User: The target is a ferritin DPS family DNA-binding protein from Pseudomonadota.

Target sequence: MTTANLLKPRPKEQPMDNGIEDQPRVELARAMSRALADSYMLSLKTQYCHWNVVGPLFYSLHQLTEAQYQDLFSAIDDLAERIRALGAVAPGSLQAFSKLSDIQEFIDRPSAEDMVRELAQDHETCARRMRLVVDAADAAGDVKTADILTERIGQHEENVWMLRAILTH

Starting minibinder: RVMSRKEMFDFFKNDLGLVDDEDDAEFFFDFFDRYDKKGDGYLNDEEIEKLVKRLARYFKLMYPKQYDEFAEKLYKIVQ

Structure prediction before any mutation:
């Protein structure tokens, strides 16, 4: 290998011999890519709320959404690296995330109430998908994927609680 | 009923819109090939029934919002 070749390699799908059968492993990586896309879309929507929310609950929402998008960014890295560890290439473009995700972008300029309601629903969407992937991970013997997603489900459900407590009326 | 490899691929690509590139195509052919015990590119009634059940679990995992639509289309092509 010459020095000129050190920067030529491209990421690619890799075979694995880790005790997870090939087809379940590839399926899990594809399902994880959708969970990653959901988390990325939700992080952007949470930042939008953090930047743009106005009204009497501004400071509370500003602080809450900051903690939430920072948590989501950390989770995004964990999800993407697990996809790599399963032998797949992680998605990494806005077009890919928009296509893979079940999370819808904000339309126009939603009110503080509408933003909070949508963010709570989106956390539930993430948790529901992650539960399906946990079941598939358990069936395949992929204990690490199940562990990561179990933690994420807990955090999403806590975030739903926090957001919906604000909507109490 | 007999189902060919081409019929299954055309279903994923044209009816469901689930084939965007060569990696998608290879993935879906692997689904078919796992049930094609003779390796002749055709599935018999028993193999089709097993494939349909496995695909339904796959659709539920990957496309939970579209599951009812995809499952309905799947059962139509195997009748």
């Amino acid at each position: 290998m010459t020095t000129a070749n050190l920067l030529k390699p491209r990421p690619k799908e890799q075979p694995m011999d880790n005790g997870i059968e090939d087809q379940p492993r590839v399926e899990l990586a594809r399902a994880m890519s959708r969970a990653l896309a959901d988390s990325y879309m939700l992080s952007l929507k949470t930042q939008y709320c953090h930047w743009n929310v106005v009204g009497p609950l501004f400071y509370s929402l500003h602080q809450l959404t900051e903690a939430q998008y920072q948590d989501l960014f950390s989770a995004i890295d964990d999800l993407a690296e697990r996809i790599r560890a399963l032998g797949a290439v992680a998605p990494g473009s806005l077009q890919a995330f928009s296509k893979l995700s079940d999370i819808q972008e904000f339309i126009d300029r939603p009110s503080a109430e509408d933003m909070v309601r949508e963010l709570a629903q989106d956390h539930e969407t993430c948790a529901r998908r992650m539960r399906l992937v946990v079941d598939a991970a358990d069936a395949a013997g992929d204990v690490k994927t199940a562990d990561i997603l179990t933690e994420r489900i807990g955090q999403h459900e806590e975030n739903v609680w926090m957001l919906r407590a604000i909507l109490t009326h | 009923r007999v189902m060919s490899r081409k019929e299954m691929f055309d279903f994923f690509k044209n009816d469901l819109g689930l084939v965007d590139d060569e990696d998608d195509a290879e993935f879906f052919f692997d689904f078919f090939d796992r049930y094609d015990k003779k390796g002749d590119g055709y599935l018999n009634d028993e193999e089709i029934e097993k494939l349909v059940k496995r695909l339904a679990r796959y659709f539920k995992l990957m496309y939970p919002k579209q599951y009812d639509e995809f499952a309905e289309k799947l059962y139509k092509i195997v009748q």

Model: All structures and binding effects here are predictions, as none of these binders has been made or tested.

User: What does E22D do in the binder's second helix?

Model: It is expected to give a stronger binder, and becomes the current lead. Neither Glu22 nor the shorter Asp22 touches the target consistently, so the contacts don't explain the gain.

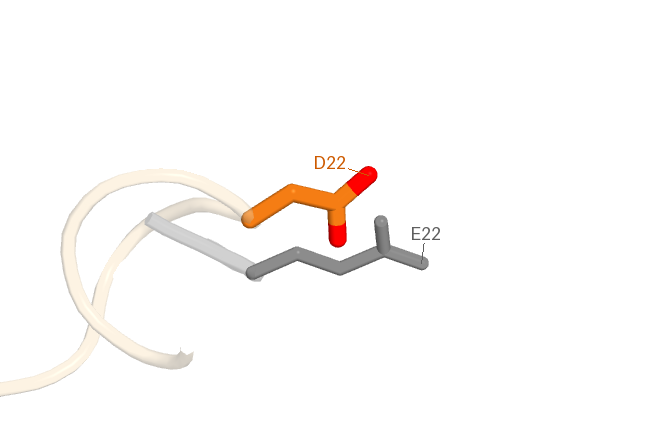
E22D, with no target residue near enough to draw; close-ups show old side chains in gray, new ones in orange and target residues in blue. Here and below, any dashes link polar atoms that lie close in one sampled model; a bond that most other predictions lack is treated as absent in the text.

User: What about F27Y, in the same helix?

Model: This variant is expected to be a weaker binder. Like Phe27, Tyr27 lies against the target's Val26, Glu27 and Arg30, and it adds a hydrogen bond to Glu27. Other hydrogen bonds appear too, but binder Tyr58 loses its bond to target Arg30. The extra hydroxyl may disturb its neighbors.

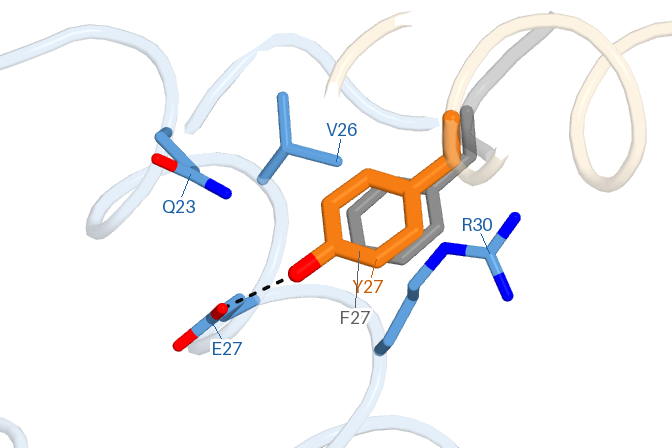
F27Y with target Gln23, Val26, Glu27 and Arg30.

User: And M62Y, in the third helix?

Model: A far weaker binder is expected. Met62 nestles against the target's Arg30, Ala31 and Arg34, whereas the variant has no reliable placement. A rigid ring probably cannot fit where flexible methionine does.

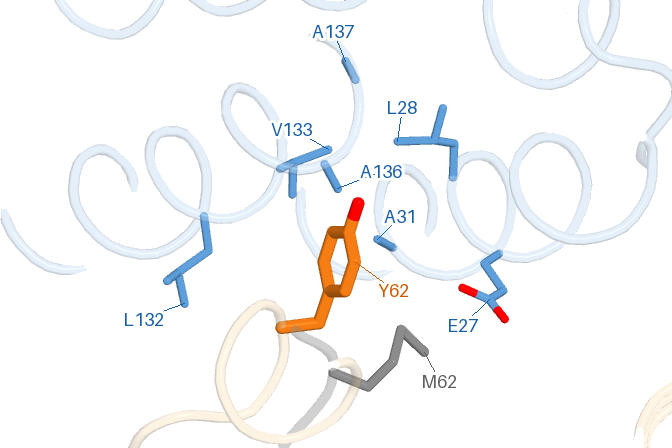
M62Y overlaid on the earlier pose, with target residues including Ala31, Leu132 and Val133.

User: How do L61I and K65L fare together?

Model: They are expected to make a much weaker binder. Leu61 fills a hydrophobic patch formed by the target's Ala31, Leu132, Val133 and Ala136, while Lys65, in the fourth helix, touches target Asp102. The variant's binding position is uncertain. Isoleucine's different branching might fit poorly, but either edit could be responsible.

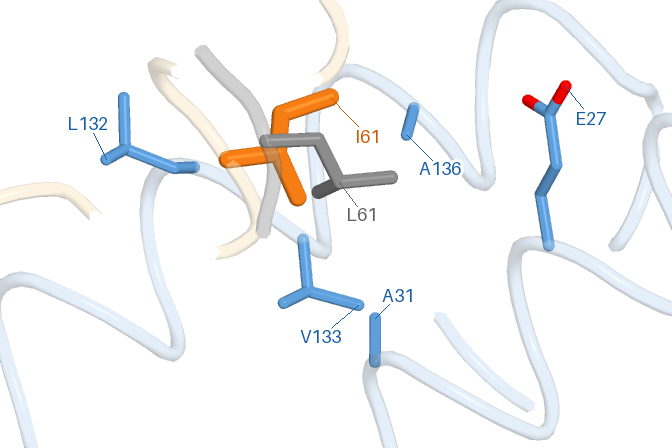
L61I with target Glu27, Ala31, Leu132, Val133 and Ala136.

User: What happens with Y63D, in the loop after the third helix?

Model: The variant is expected to be a far weaker binder. Tyr63 rests on target Arg34, and with aspartate no dependable complex emerges. A negative charge might suit arginine, but apparently cannot replace the ring's broad surface.

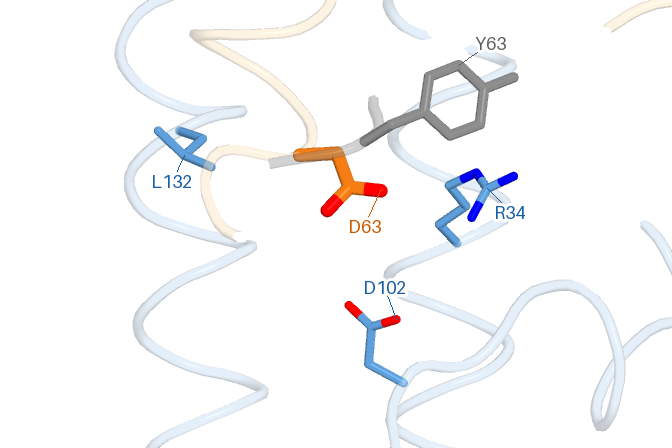
Y63D overlaid on the earlier pose, with target Arg34, Asp102 and Leu132.

User: What does Y58R do in the third helix?

Model: It is expected to yield a much weaker binder. Tyr58 leans on target Glu27 and hydrogen-bonds to target Arg30. The arginine variant has no clear docking position, perhaps because it removes the ring and puts positive charge beside Arg30.

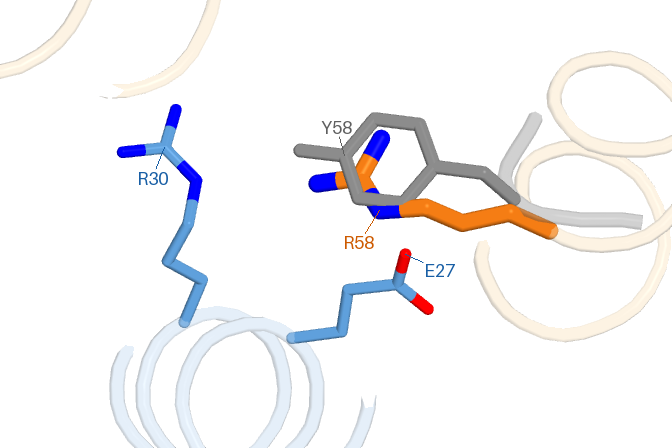
Y58R overlaid on the earlier pose, with target Glu27 and Arg30.

User: How about Y63E?

Model: Here too, a far weaker binder is expected, with no reliable placement. Glutamate reaches farther than aspartate but also lacks a flat face to lay against target Arg34.

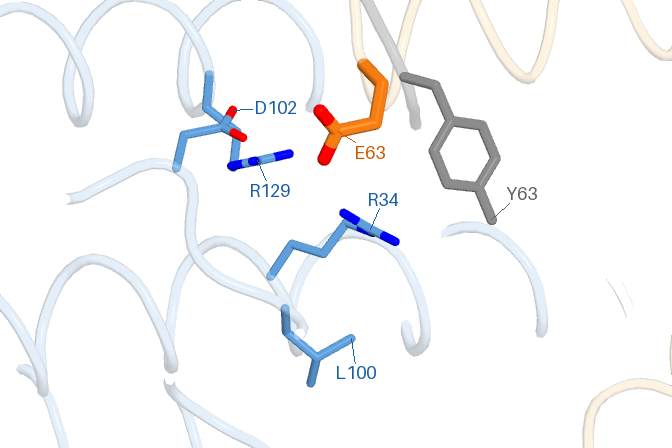
Y63E overlaid on the earlier pose, with target Arg34, Leu100, Asp102 and Arg129.

User: And D20Y with D24S?

Model: That pair is expected to produce a much weaker binder. Asp20, in a loop, forms a salt bridge with target Lys99, and Asp24, in the second helix, forms one with target Arg30. Removing both charges probably explains why the variant finds no convincing position, though their shares can't be separated.

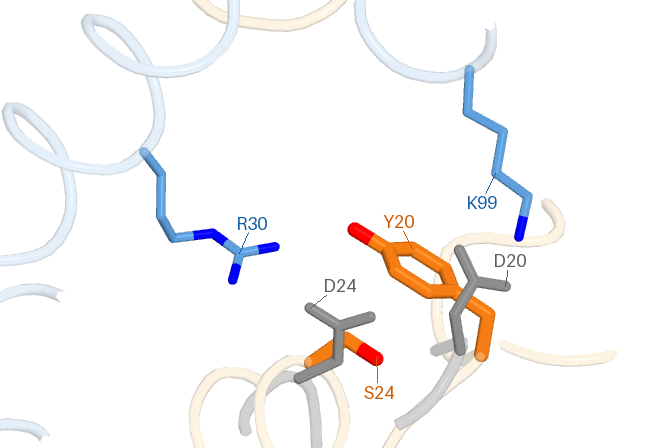
D20Y and D24S with target Arg30 and Lys99.

User: What about D24Y with F31N, both in the second helix?

Model: The expectation is a weaker binder. Tyr24 gives up the salt bridge to target Arg30 and makes no lasting contact. Phe31 grazes target Gln23 and Glu27, and Asn31 only Gln23. Binder Asp23 and Glu26 now pair with Arg30, perhaps partly compensating, but binder Phe27 slips off target Val26 and Arg30.

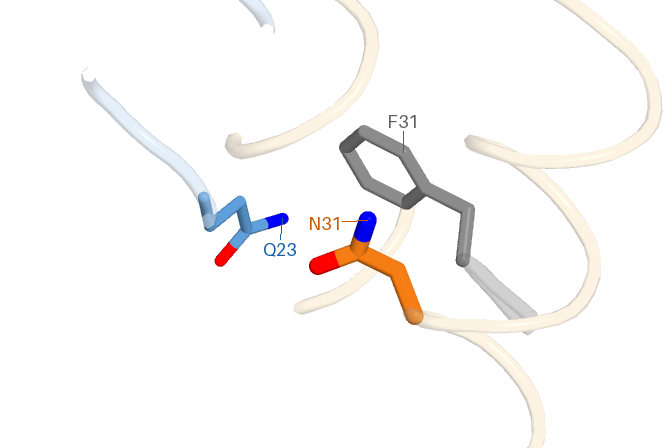
F31N with target Gln23, the old binder overlaid on the new pose.

User: What does Y58D do?

Model: It is expected to be a far weaker binder, and its position on the target is unresolved. Aspartate loses the ring's contact with target Glu27 and may repel that residue. With both charges faring badly here, the ring seems important.

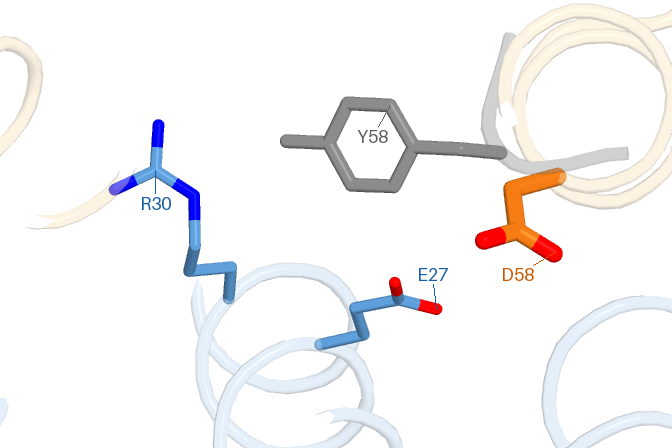
Y58D overlaid on the earlier pose, with target Glu27 and Arg30.

User: And L61K, in the third helix?

Model: A much weaker binder is expected, with no trustworthy placement. Lysine would bring charge into the target's hydrophobic patch around Leu132 and Val133, where shedding its water is likely costly.

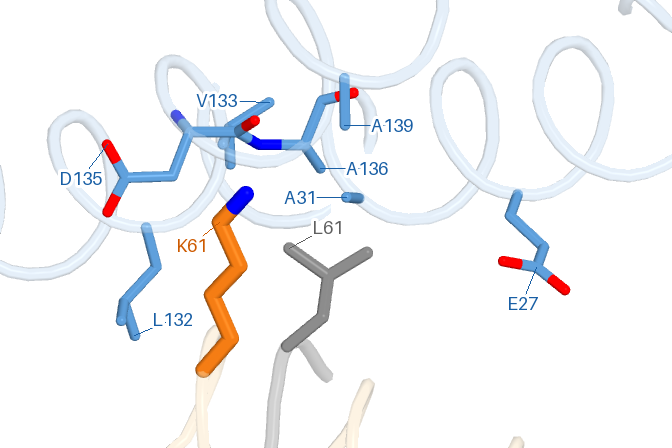
L61K overlaid on the earlier pose, with target residues including Ala31, Leu132, Val133 and Ala136.

User: How does F27T fare with Y58R?

Model: This combination is expected to be a far weaker binder. Both rings that lie against target Glu27 are gone, and no clear complex emerges. Y58R does similar predicted damage alone, so threonine's effect is unknown.

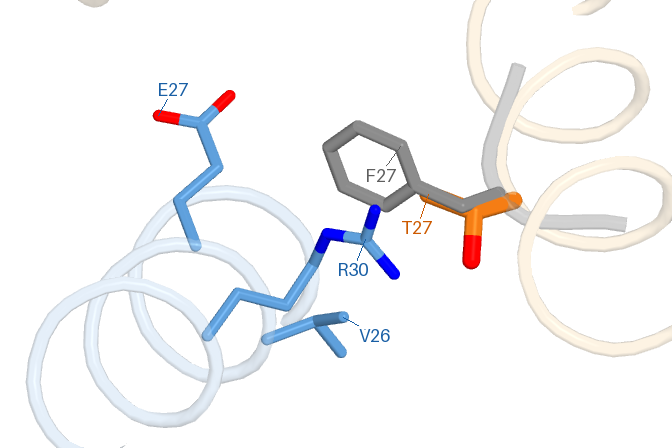
F27T overlaid on the earlier pose, with target Val26, Glu27 and Arg30.

User: What about Y63W?

Model: It is expected to be a far stronger binder, and becomes the current lead, retaining E22D. Trp63 rests on target Arg34 as tyrosine does, and its larger ring may suit arginine's flat, charged end better. The gain could also be indirect: binder Arg34 now touches target Asp22 and binder Tyr35 hydrogen-bonds to target Gln23, while binder Lys65 leaves target Asp102.

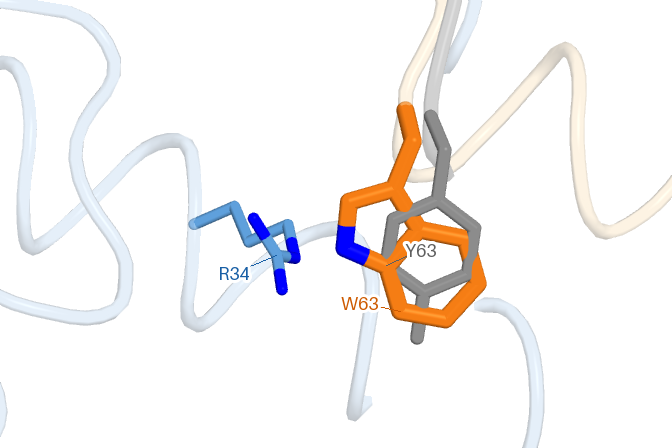
Y63W with target Arg34.

User: What does R54Y do in the third helix?

Model: The result is expected to be a much weaker binder. Arg54 forms a salt bridge with target Glu27. Tyr54 touches Glu27 and hydrogen-bonds to it and target Gln23, but these neutral contacts seem a poor substitute. The new contacts of binder Arg34 and Tyr35 also disappear.

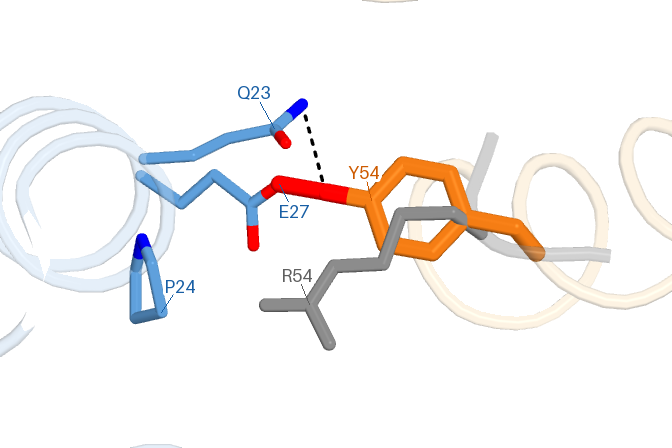
R54Y with target Gln23, Pro24 and Glu27.

User: And F27L?

Model: Leucine here is expected to make a far weaker binder. Phe27 spans target Val26, Glu27 and Arg30, while Leu27 reaches only Arg30, suggesting that shape matters as well as hydrophobicity. Contacts around target Gln23 rearrange too, and binder Tyr35 loses its hydrogen bond there.

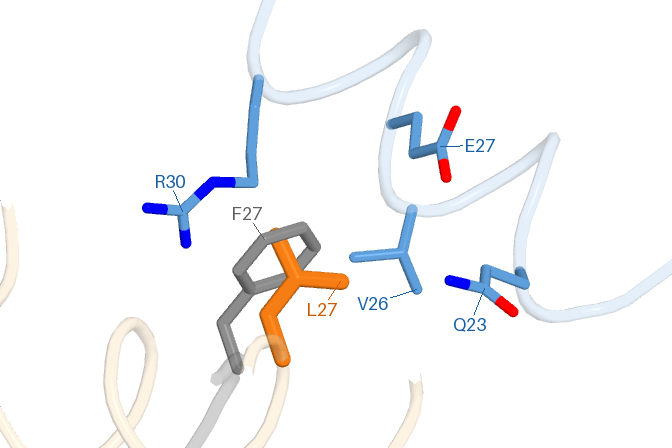
F27L with target Gln23, Val26, Glu27 and Arg30.

User: How about Y35T, in the second helix, with Y58D?

Model: A far weaker binder is expected, with no reliable docking position. The edits remove the tyrosines that hydrogen-bond to target Gln23 and Arg30. Since Y58D fares as badly alone, this says little about Thr35.

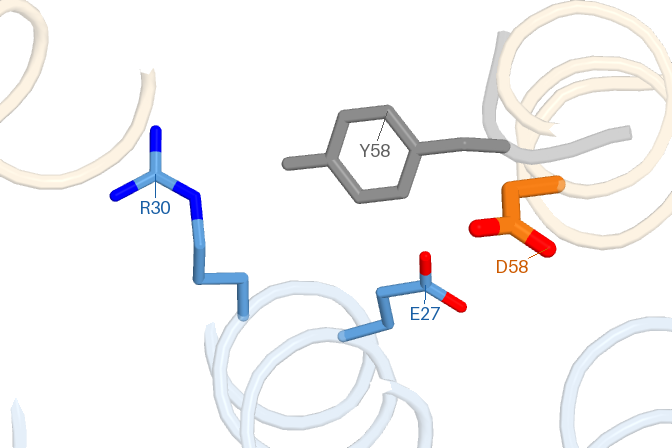
Y58D overlaid on the earlier pose, with target Glu27 and Arg30.

User: What happens with F29E, in the second helix, and Y58F?

Model: The variant is expected to be a stronger binder and takes over as the current lead. Position 29 has no stable target contact before or after. Phe58 stays against target Glu27 without the hydrogen bond to target Arg30, so the hydroxyl appears dispensable. Binder Arg54 gains contact with target Gln23, while binder Phe27 leaves target Glu27 and Trp63 leaves target Arg34. Neither edit can be credited alone.

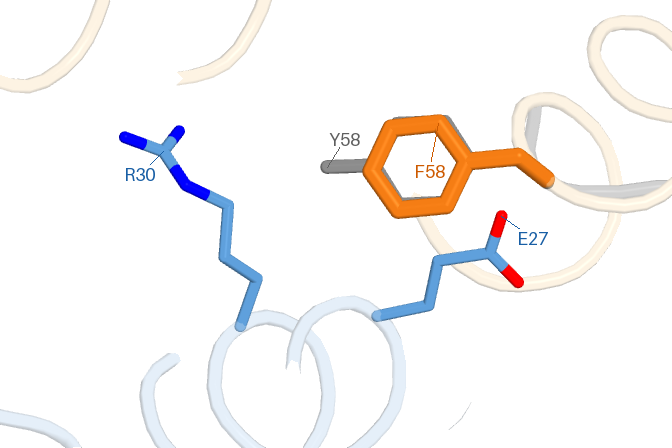
Y58F with target Glu27 and Arg30.

User: And D23Y with D24E, in the second helix?

Model: Together they are expected to give a much weaker binder. Asp23 has a backbone hydrogen bond with target Arg30, whereas Tyr23 lies against Arg30 and hydrogen-bonds to target Glu13. Asp24 pairs with both Arg30 and target Lys99, but the longer Glu24 keeps only Arg30. Losing that bridge or Asp23's charge could explain the decline.

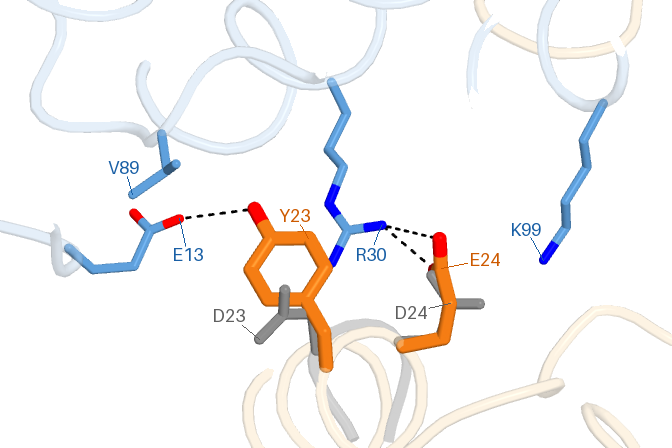
D23Y and D24E with target Glu13, Arg30, Val89 and Lys99.

User: Which design is best overall?

Model: The current lead, carrying E22D, F29E, Y58F and Y63W, is expected to be a far stronger binder than the starting design, and its interface is modelled with confidence.

Final sequence: RVMSRKEMFDFFKNDLGLVDDDDDAEFFEDFFDRYDKKGDGYLNDEEIEKLVKRLARFFKLMWPKQYDEFAEKLYKIVQ

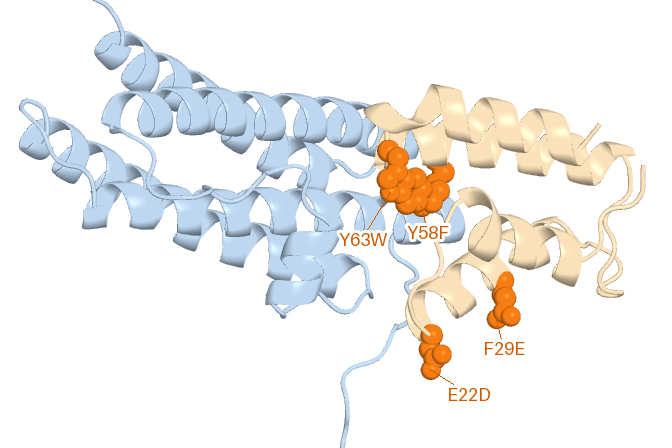
The whole final complex, with the target pale blue, the binder pale orange and side chains that differ from the start as orange spheres.

User: What does this target want from a binder?

Model: The predictions favor hydrophobic contacts flanked by complementary charges. Binder Leu61 covers the target's Ala31, Leu132, Val133 and Ala136, with flexible Met62 alongside, against target Arg30, Ala31 and Arg34.

They also favor aromatic rings on the binder: Phe27 against target Val26 and Arg30, phenylalanine or tyrosine at 58 against target Glu27, and tryptophan at 63, although its contact with target Arg34 does not persist in the final model.

Around these, binder Asp20 and Asp24 complement the target's Lys99 and Arg30, and binder Arg54 pairs with target Glu27. Binder Arg34 and Tyr35 meet target Gln23, though neither is varied alone.

The predictions argue against charge at binder positions 58 and 61, acids at 63, tyrosine at 62, tyrosine or leucine at 27, and trading salt bridges for neutral contacts. An added hydrogen bond does not by itself mean stronger predicted binding.